The target was the antibiotic biosynthesis monooxygenase from Burkholderia.

Target sequence: MSKVDHHSRNCEQEVMLVISIQTLPGKGHEQIAAYEKLAPLVRAEQGCLQYDLHSVVGDENRFVLIERWASTEALAAHDVTPHMIAADAHSPTFRAAPARVLQLAPDSLA

Starting nanobody (VHH), numbered sequentially along the chain: EVQLVESGGGVVQPGGSLRLSCAASGFIFRGYWMSWVRQAPGKGPEWVSSISRRGRLLLYADSVKGRFTISRDNSKNTLYLQMNSLRPEDTALYYCARDEVYISGGVIIPDFDHSSQGTLVTVSS

A model of the two together, with the target as the first chain:
Amino acid sequence: MSKVDHHSRNCEQEVMLVISIQTLPGKGHEQIAAYEKLAPLVRAEQGCLQYDLHSVVGDENRFVLIERWASTEALAAHDVTPHMIAADAHSPTFRAAPARVLQLAPDSLA
Amino acid sequence: EVQLVESGGGVVQPGGSLRLSCAASGFIFRGYWMSWVRQAPGKGPEWVSSISRRGRLLLYADSVKGRFTISRDNSKNTLYLQMNSLRPEDTALYYCARDEVYISGGVIIPDFDHSSQGTLVTVSS
């Protein structure tokens, strides 16, 4: 009886995420500040391949975060780090809604 | 204090669909991974699906991949399981669980510390 085997079957695939972020009006600077504090810690994590925040041209309250992780295990470990737990407790104070997430296939289409 | 209350079970024909809900209270819902577990009559519990705190990672047992979709709404403290293309072997008591996941040896290890009572899903013609 092994609950561990079910989780391990998904653990070796690269994960690419596109995260759409909407801040409350006038709070875009808080998203930027949060990212600037967080990014060095995230990029130092085992398996972090990319962690880049982009502003959307013409909208000071909208951002896109691009993440790549070497495995599902790396993303799972990232999720439970103290710095991510702290950041997630703080982000509702400046975001209009929870971020919207798309997971992409890591290989581009021809 | 921690409460998980599920709903949405019932009887459906093979190929049908159901959506289960799990309402959470008594803890900071957005701070925890959540899981669905099922137990068929006369069998032990079987993990079905898990979702990370922010919904960035969705995991499924092979038996349900492509048919079931886990989701959460952290503003409503609610976990969901959309079950499509149901089969007789999906008949079980379904319950949700709070999951204190950790990583050891490169493996995601579940740790269910609280669970709901369960809602019965019966798939029969």
């Amino acid at each position: 009886m092994s609950k561990v085997d079910h989780h391990s079957r998904n653990c070796e695939q690269e994960v690419m995420l596109v995260i759409s972020i909407q801040t409350l009006p006038g709070k875009g600077h808080e998203q930027i500040a949060a990212y600037e504090k967080l990014a060095p810690l995230v990029r130092a994590e085992q398996g972090c391949l990319q962690y880049d925040l982009h502003s959307v041209v013409g909208d000071e309250n909208r951002f896109v975060l691009i993440e790549r992780w070497a495995s599902t295990e790396a993303l799972a470990a990232h999720d439970v780090t103290p710095h991510m737990i702290a950041a997630d407790a703080h982000s509702p104070t400046f975001r209009a809604a929870p971020a919207r997430v798309l997971q992409l296939a890591p290989d581009s289409l021809a | 204090e921690v409460q998980l209350v599920e709903s949405g079970g019932g009887v459906v024909q093979p190929g049908g669909s159901l959506r289960l809900s799990c309402a959470a209270s008594g803890f900071i819902f957005r701070g925890y991974w959540m899981s669905w577990v099922r137990q068929a009559p006369g069998k032990g519990p079987e993990w079905v699906s898990s979702i990370s705190r922010r919904g960035r990672l969705l995991l499924y047992a092979d038996s349900v991949k492509g048919r079931f979709t886990i989701s959460r709404d952290n503003s409503k403290n609610t976990l969901y399981l959309q079950m499509n293309s149901l089969r007789p072997e999906d008949t079980a008591l379904y319950y949700c669980a709070r999951d204190e996941v950790y990583i050891s040896g490169g493996v995601i290890i579940p740790d269910f510390d609280h669970s709901s009572q369960g809602t019965l899903v019966t798939v029969s013609s």

All structures and binding effects described here were computed rather than measured, and they could be mistaken.

## Trial 1: S50N+V101F

The edits were S50N+V101F. Predicted outcome: a loss of affinity relative to the starting design, which remained the parent. Neither S50 nor V101 of the binder had been in steady contact with the target, and the variant could not be placed with confidence. The contacts therefore did not explain the loss, nor did this trial separate the two edits.

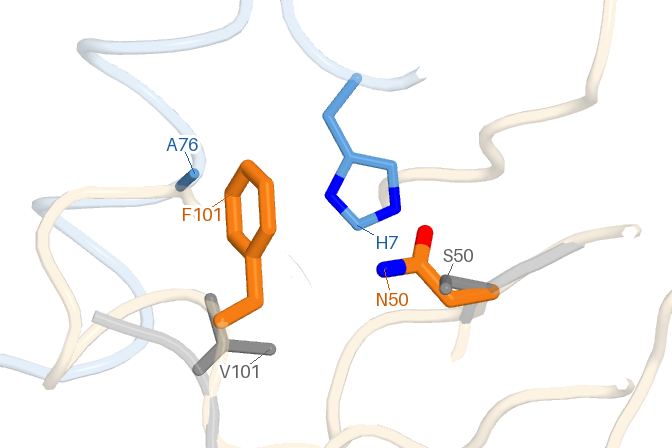
S50N+V101F laid onto the parent's pose, with old side chains in gray, new ones in orange and target H7 and A76 in blue. These views use one predicted model apiece and draw its polar contacts as dashes; only those that persist from model to model count as bonds in the text.

## Trial 2: I103V

I103V was a predicted gain for binding. Isoleucine had rested against the target's helical residues A76 and A77, and valine kept both contacts. The shorter branched side chain may have fitted more comfortably against these alanines, although the contacts showed no difference. The edit was carried forward.

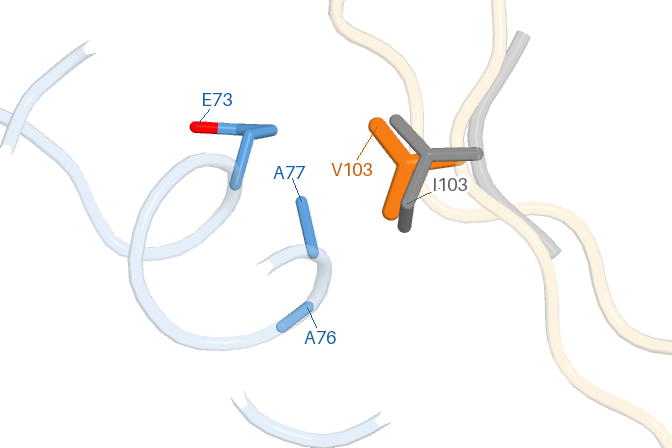
I103V beside target E73, A76 and A77.

## Trial 3: S52K

After S52K, the binder showed a large loss in predicted affinity relative to the parent. Serine had only grazed target D79, and the lysine variant had no reliable pose. Although lysine can pair with aspartate, there was probably too little room for it, or too much positive charge nearby from binder R53 and R54.

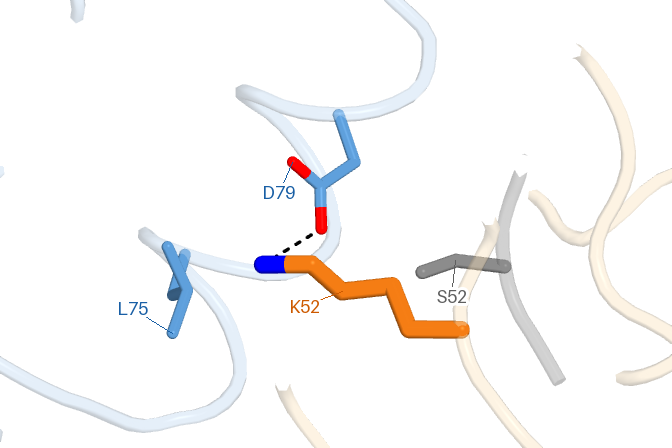
S52K with target L75 and D79.

## Trial 4: W33K

When W33K was put into the binder, computed affinity for the target fell steeply. Tryptophan had lain against target A76, D79 and V80 and formed a hydrogen bond to D79. With lysine, no convincing complex emerged. A flexible, charged chain apparently could not replace a ring that offered both a broad surface and a fixed hydrogen-bond donor.

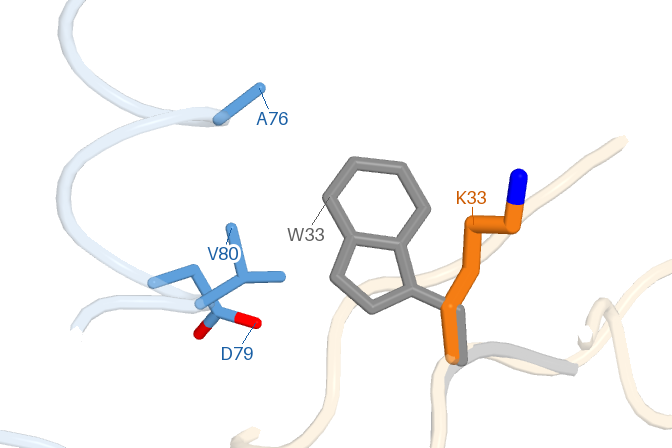
W33K laid onto the parent's pose, near target A76, D79 and V80.

## Trial 5: P110I

The edit was P110I. Predicted outcome: a gain of affinity. Proline had made no lasting contact, whereas isoleucine leaned on target V4 and formed a backbone-to-backbone hydrogen bond with it. Binder I108 gained a similar bond to target H6, and binder P45 and V107 met target M1 and D5, respectively, although binder R54 lost its salt bridge to target D79.

Proline restricts the backbone and lacks an amide hydrogen, so replacing it plausibly let the loop pair with the target's N-terminal segment. P110I joined I103V in the parent.

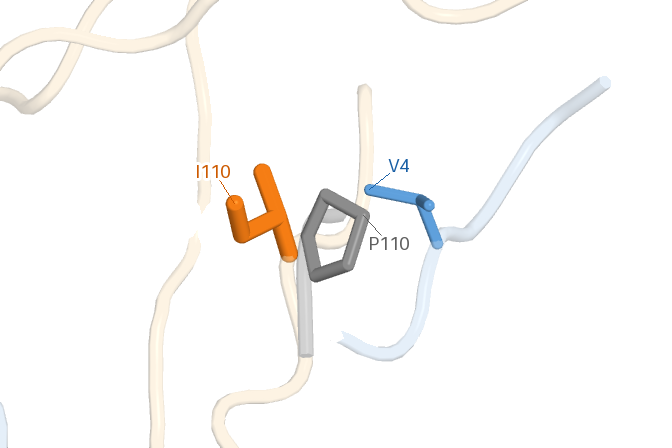
P110I next to target V4.

## Trial 6: I109L

I109L was a loss for modelled binding. Isoleucine had brushed target K3, V4 and D5, but leucine held no consistent contact, and binder V107 came away from target D5. Since the two side chains are isomers, shape was the likely cause: branching next to the backbone may have helped keep the loop extended.

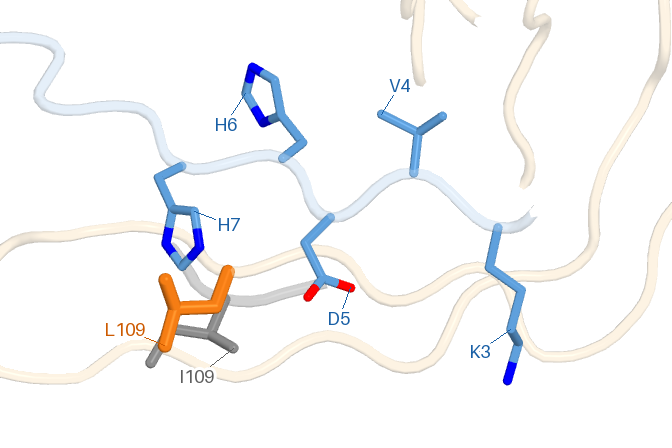
I109L alongside target K3 through H7.

## Trial 7: V107R

After V107R, predicted affinity was about level with that of the parent, and the edit was not kept. Valine's packing against target D5 gave way to glancing contacts with D5, H6 and E73. Binder R54 regained its salt bridge to target D79, but binder F112 left target K3, and binder K65 came near the like charge of target R9. These changes may have offset one another.

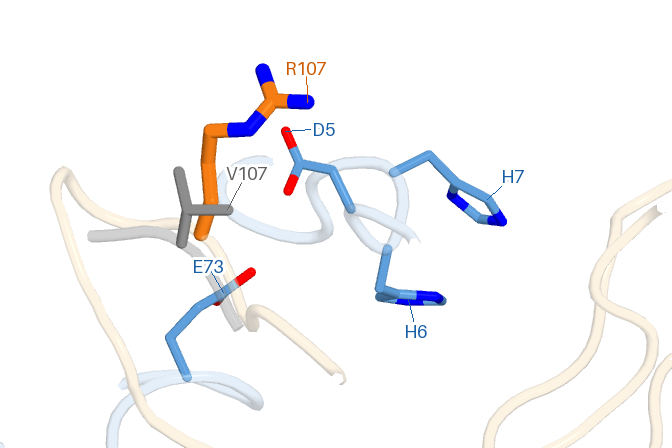
V107R with target D5, H6, H7 and E73.

## Trial 8: L57D+I108N

With L57D+I108N in the binder, predicted affinity fell sharply, and the pose became uncertain. In the parent, L57 had covered target T72, L75 and A76, while I108 had touched target H6, T72, E73 and A76 and hydrogen-bonded to the H6 backbone. Both edits put polar groups where hydrocarbon had met the target helix, which probably made burial costly. The share of each edit was unknown.

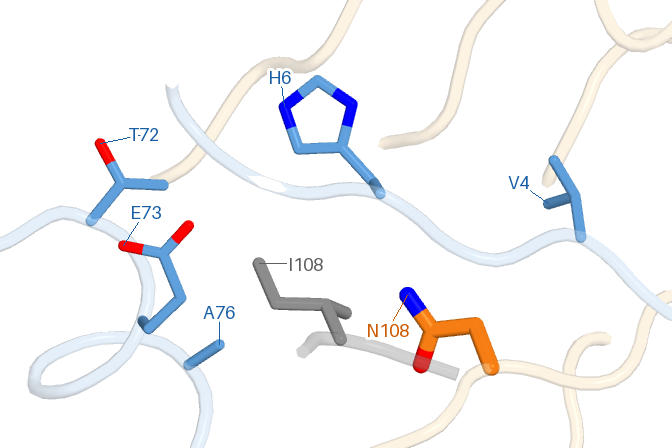
I108N laid onto the parent's pose, among target V4, H6, T72, E73 and A76.

## Trial 9: I108V

The edit was I108V. Predicted outcome: a loss of affinity. Valine preserved the backbone bond to target H6 and the contacts with E73 and A76, but no longer packed against H6 or T72. Binder P45 and F112 also lost touch with target M1. Isoleucine's extra carbon seemed to help it span the helix and the N-terminal segment.

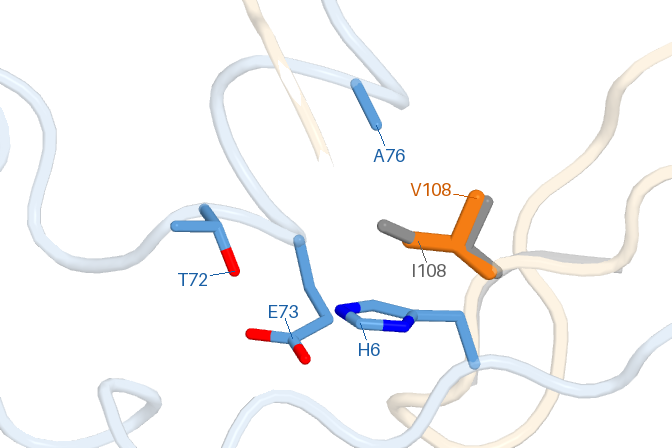
I108V facing target H6, T72, E73 and A76.

## Trial 10: I109G

I109G was a large predicted loss for binding. The pose shifted, and the light contacts at this position moved from target K3, V4 and D5 to H6 and H7. Binder P45, W47 and L59 parted from target M1, V4 and H6, respectively, while binder K65 approached the positive target R9. Glycine's flexibility probably loosened the loop, suggesting that I109 mattered more for conformation than for direct contact.

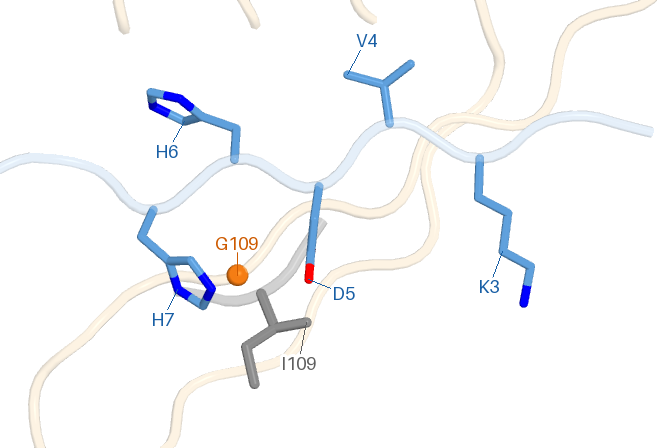
I109G beside target K3 through H7.

## Trial 11: W33P+L57F

After W33P+L57F, computed affinity lay far below the parent's, and no dependable pose was found. Proline removed the ring that had contacted target A76 and hydrogen-bonded to D79. Phenylalanine brought a larger, stiffer group to the place where leucine had met target T72, L75 and A76. Either edit, or both, could have caused the loss.

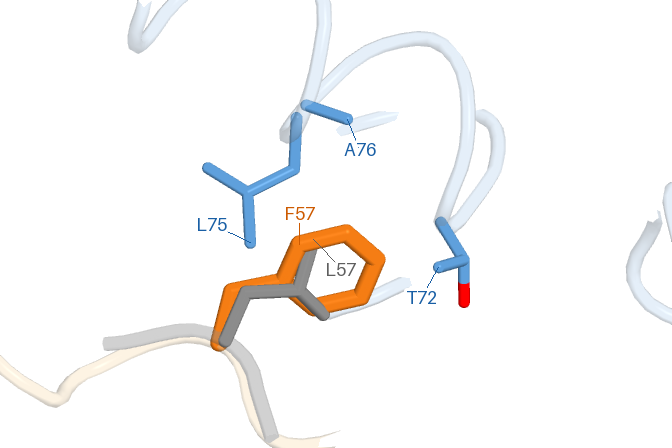
L57F laid onto the parent's pose, by target T72, L75 and A76.

## Trial 12: I110Y

When I110Y was introduced, predicted affinity fell. Tyrosine lay against target H6, giving up both the packing and the backbone hydrogen bond that isoleucine had made with V4. Binder P45, W47 and L59 also lost their respective contacts with target M1, V4 and H6. The bulky ring appeared to disturb the loop's pairing with the N-terminal segment.

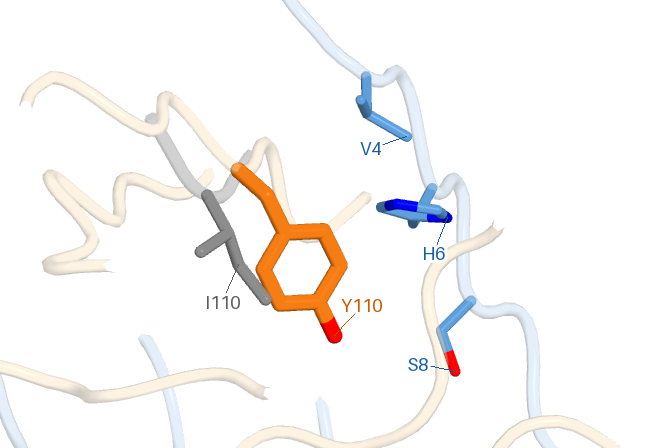
I110Y with target V4, H6 and S8.

## Trial 13: I108D

The edit was I108D. Predicted outcome: a large loss of affinity. Isoleucine had bridged target H6 and the helical T72, E73 and A76, whereas the aspartate variant could not be positioned reliably. Aspartate offered little nonpolar surface and would have set a negative charge near target E73. Together with I108V, this suggested a need for both length and hydrophobicity.

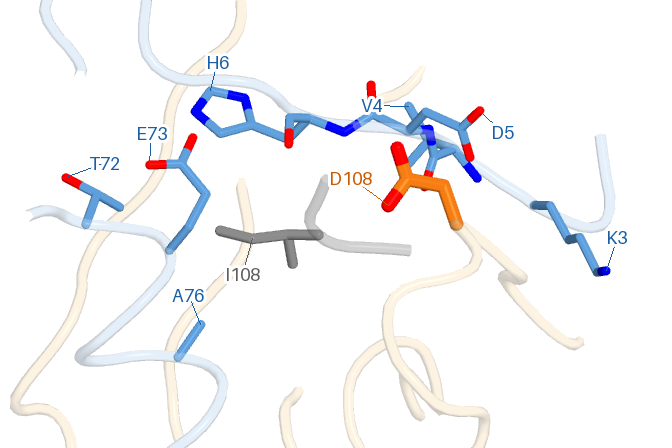
I108D laid onto the parent's pose, near target K3 through H6, T72, E73 and A76.

## Trial 14: R53W

R53W was a heavy loss for predicted binding. Arginine had formed salt bridges with target D79 and D88, hydrogen-bonded to the D79 backbone and rested against D79 and I85. The tryptophan variant yielded no trustworthy pose. A neutral ring cannot form those salt bridges, and its bulk may also have fitted poorly between the acidic residues.

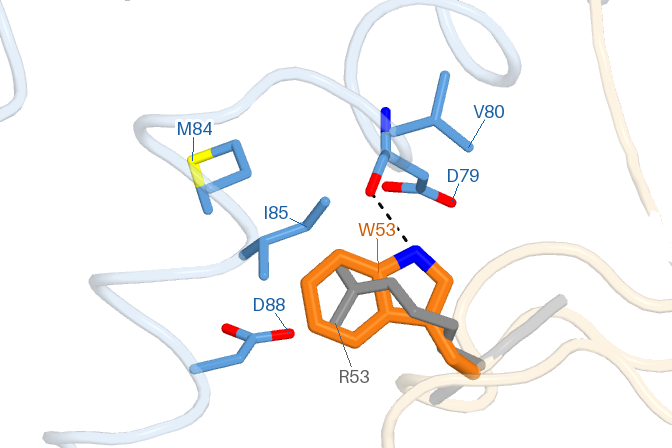
R53W among target D79, V80, M84, I85 and D88.

## Trial 15: V101F

After V101F alone, the binder showed a large drop in modelled affinity from the parent. In this parent, binder V101 sat against target V80, and with phenylalanine the binding mode was unresolved. Crowding by the larger ring was a reasonable inference. The same edit may have contributed to the loss in trial 1, although the parent there was different.

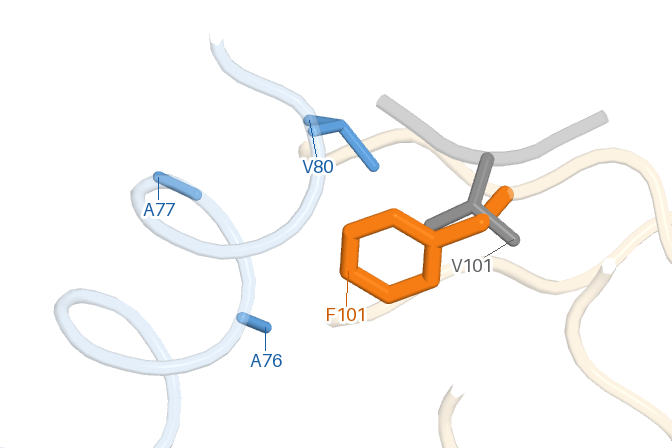
Binder V101F next to target A76, A77 and V80.

## Trial 16: G31D+R56Y

When G31D+R56Y was put into the binder, predicted affinity rose. Tyrosine kept arginine's packing against target I19 and V101, giving up a salt bridge to target E67 but also removing a positive charge from beside target R95. Binder D31 lightly touched target I85, where glycine had made no stable contact.

Binder R53 gained a backbone hydrogen bond to target D79, and binder R54 recovered its salt bridge there. Binder W33, P45 and V107 lost packing with target D79, M1 and D5, respectively. A neutral ring may have suited the nonpolar patch better than arginine, but neither edit was tested alone. Both were carried forward.

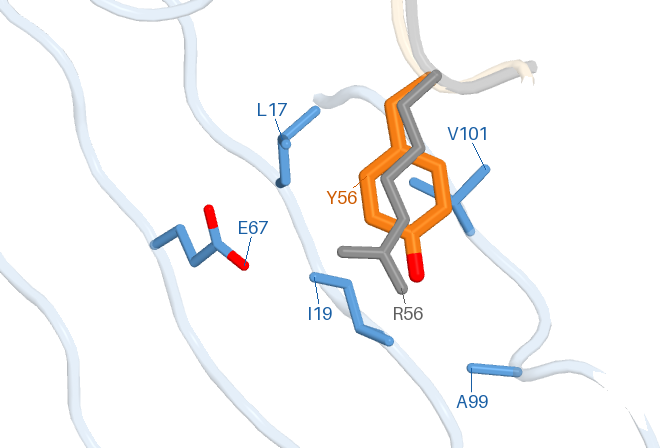
R56Y facing target L17, I19, E67, A99 and V101.

## Trial 17: D111I

The edit was D111I. Predicted outcome: essentially no change in affinity. Aspartate had no regular partner on the target, while isoleucine settled against target K3. A contact with a flexible lysine near the chain's end was presumably worth little, and the parent was retained.

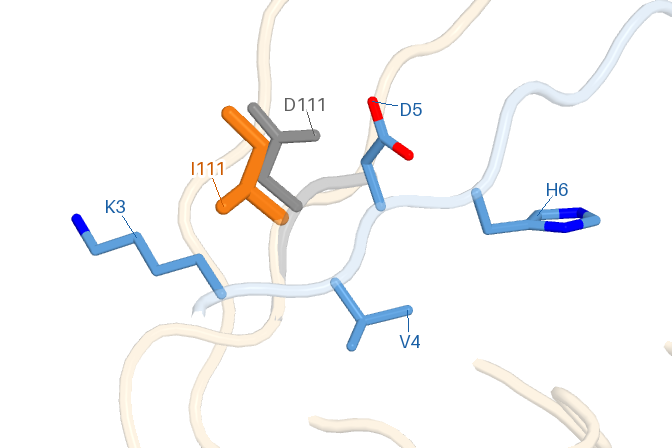
D111I alongside target K3, V4, D5 and H6.

## The resulting design and what the predictions favored

The best design of the series carried G31D+R56Y+I103V+P110I. It ranked far above the start in predicted binding, and its interface was modelled with confidence.

Final sequence: EVQLVESGGGVVQPGGSLRLSCAASGFIFRDYWMSWVRQAPGKGPEWVSSISRRGYLLLYADSVKGRFTISRDNSKNTLYLQMNSLRPEDTALYYCARDEVYVSGGVIIIDFDHSSQGTLVTVSS

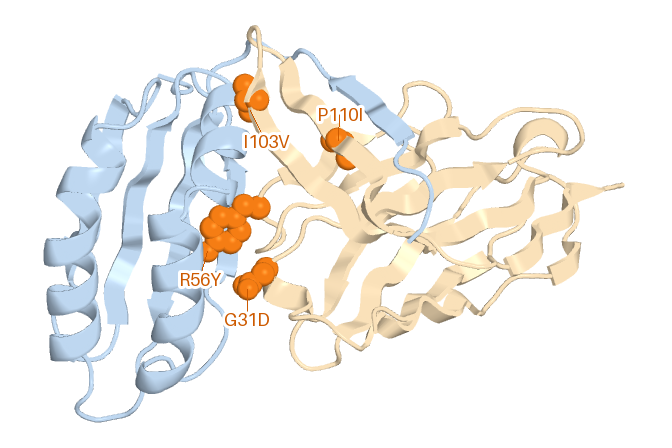
The whole final complex, with the target in pale blue, the binder in pale orange and side chains that differ from the start as orange spheres.

The predictions favored a binder anchored on the target's helical surface from T72 to D88. The acidic D79 and D88 were matched by arginines at binder positions 53 and 54, while binder W33 hydrogen-bonded to D79 and covered target A76 and V80. Around target A76, the preferred binder side chains were aliphatic and closely sized: leucine at 57, valine at 103 and isoleucine at 108. Tyrosine at 56 covered the target's strand residues I19 and V101. The evidence for positions 56 and 57 came only from paired edits, and position 54 was never varied.

In the binder's long loop, the predictions favored isoleucine at both 109 and 110. These residues may have acted partly through loop shape, since contacts with the target's N-terminal segment varied and were not among the main contacts of the final model.

The predictions argued against lysine at binder positions 33 and 52, even beside an acidic target residue, and against aromatic bulk at 53, 101 and 110. They also disfavored a shorter or charged side chain at 108, leucine or glycine at 109, and proline at 110.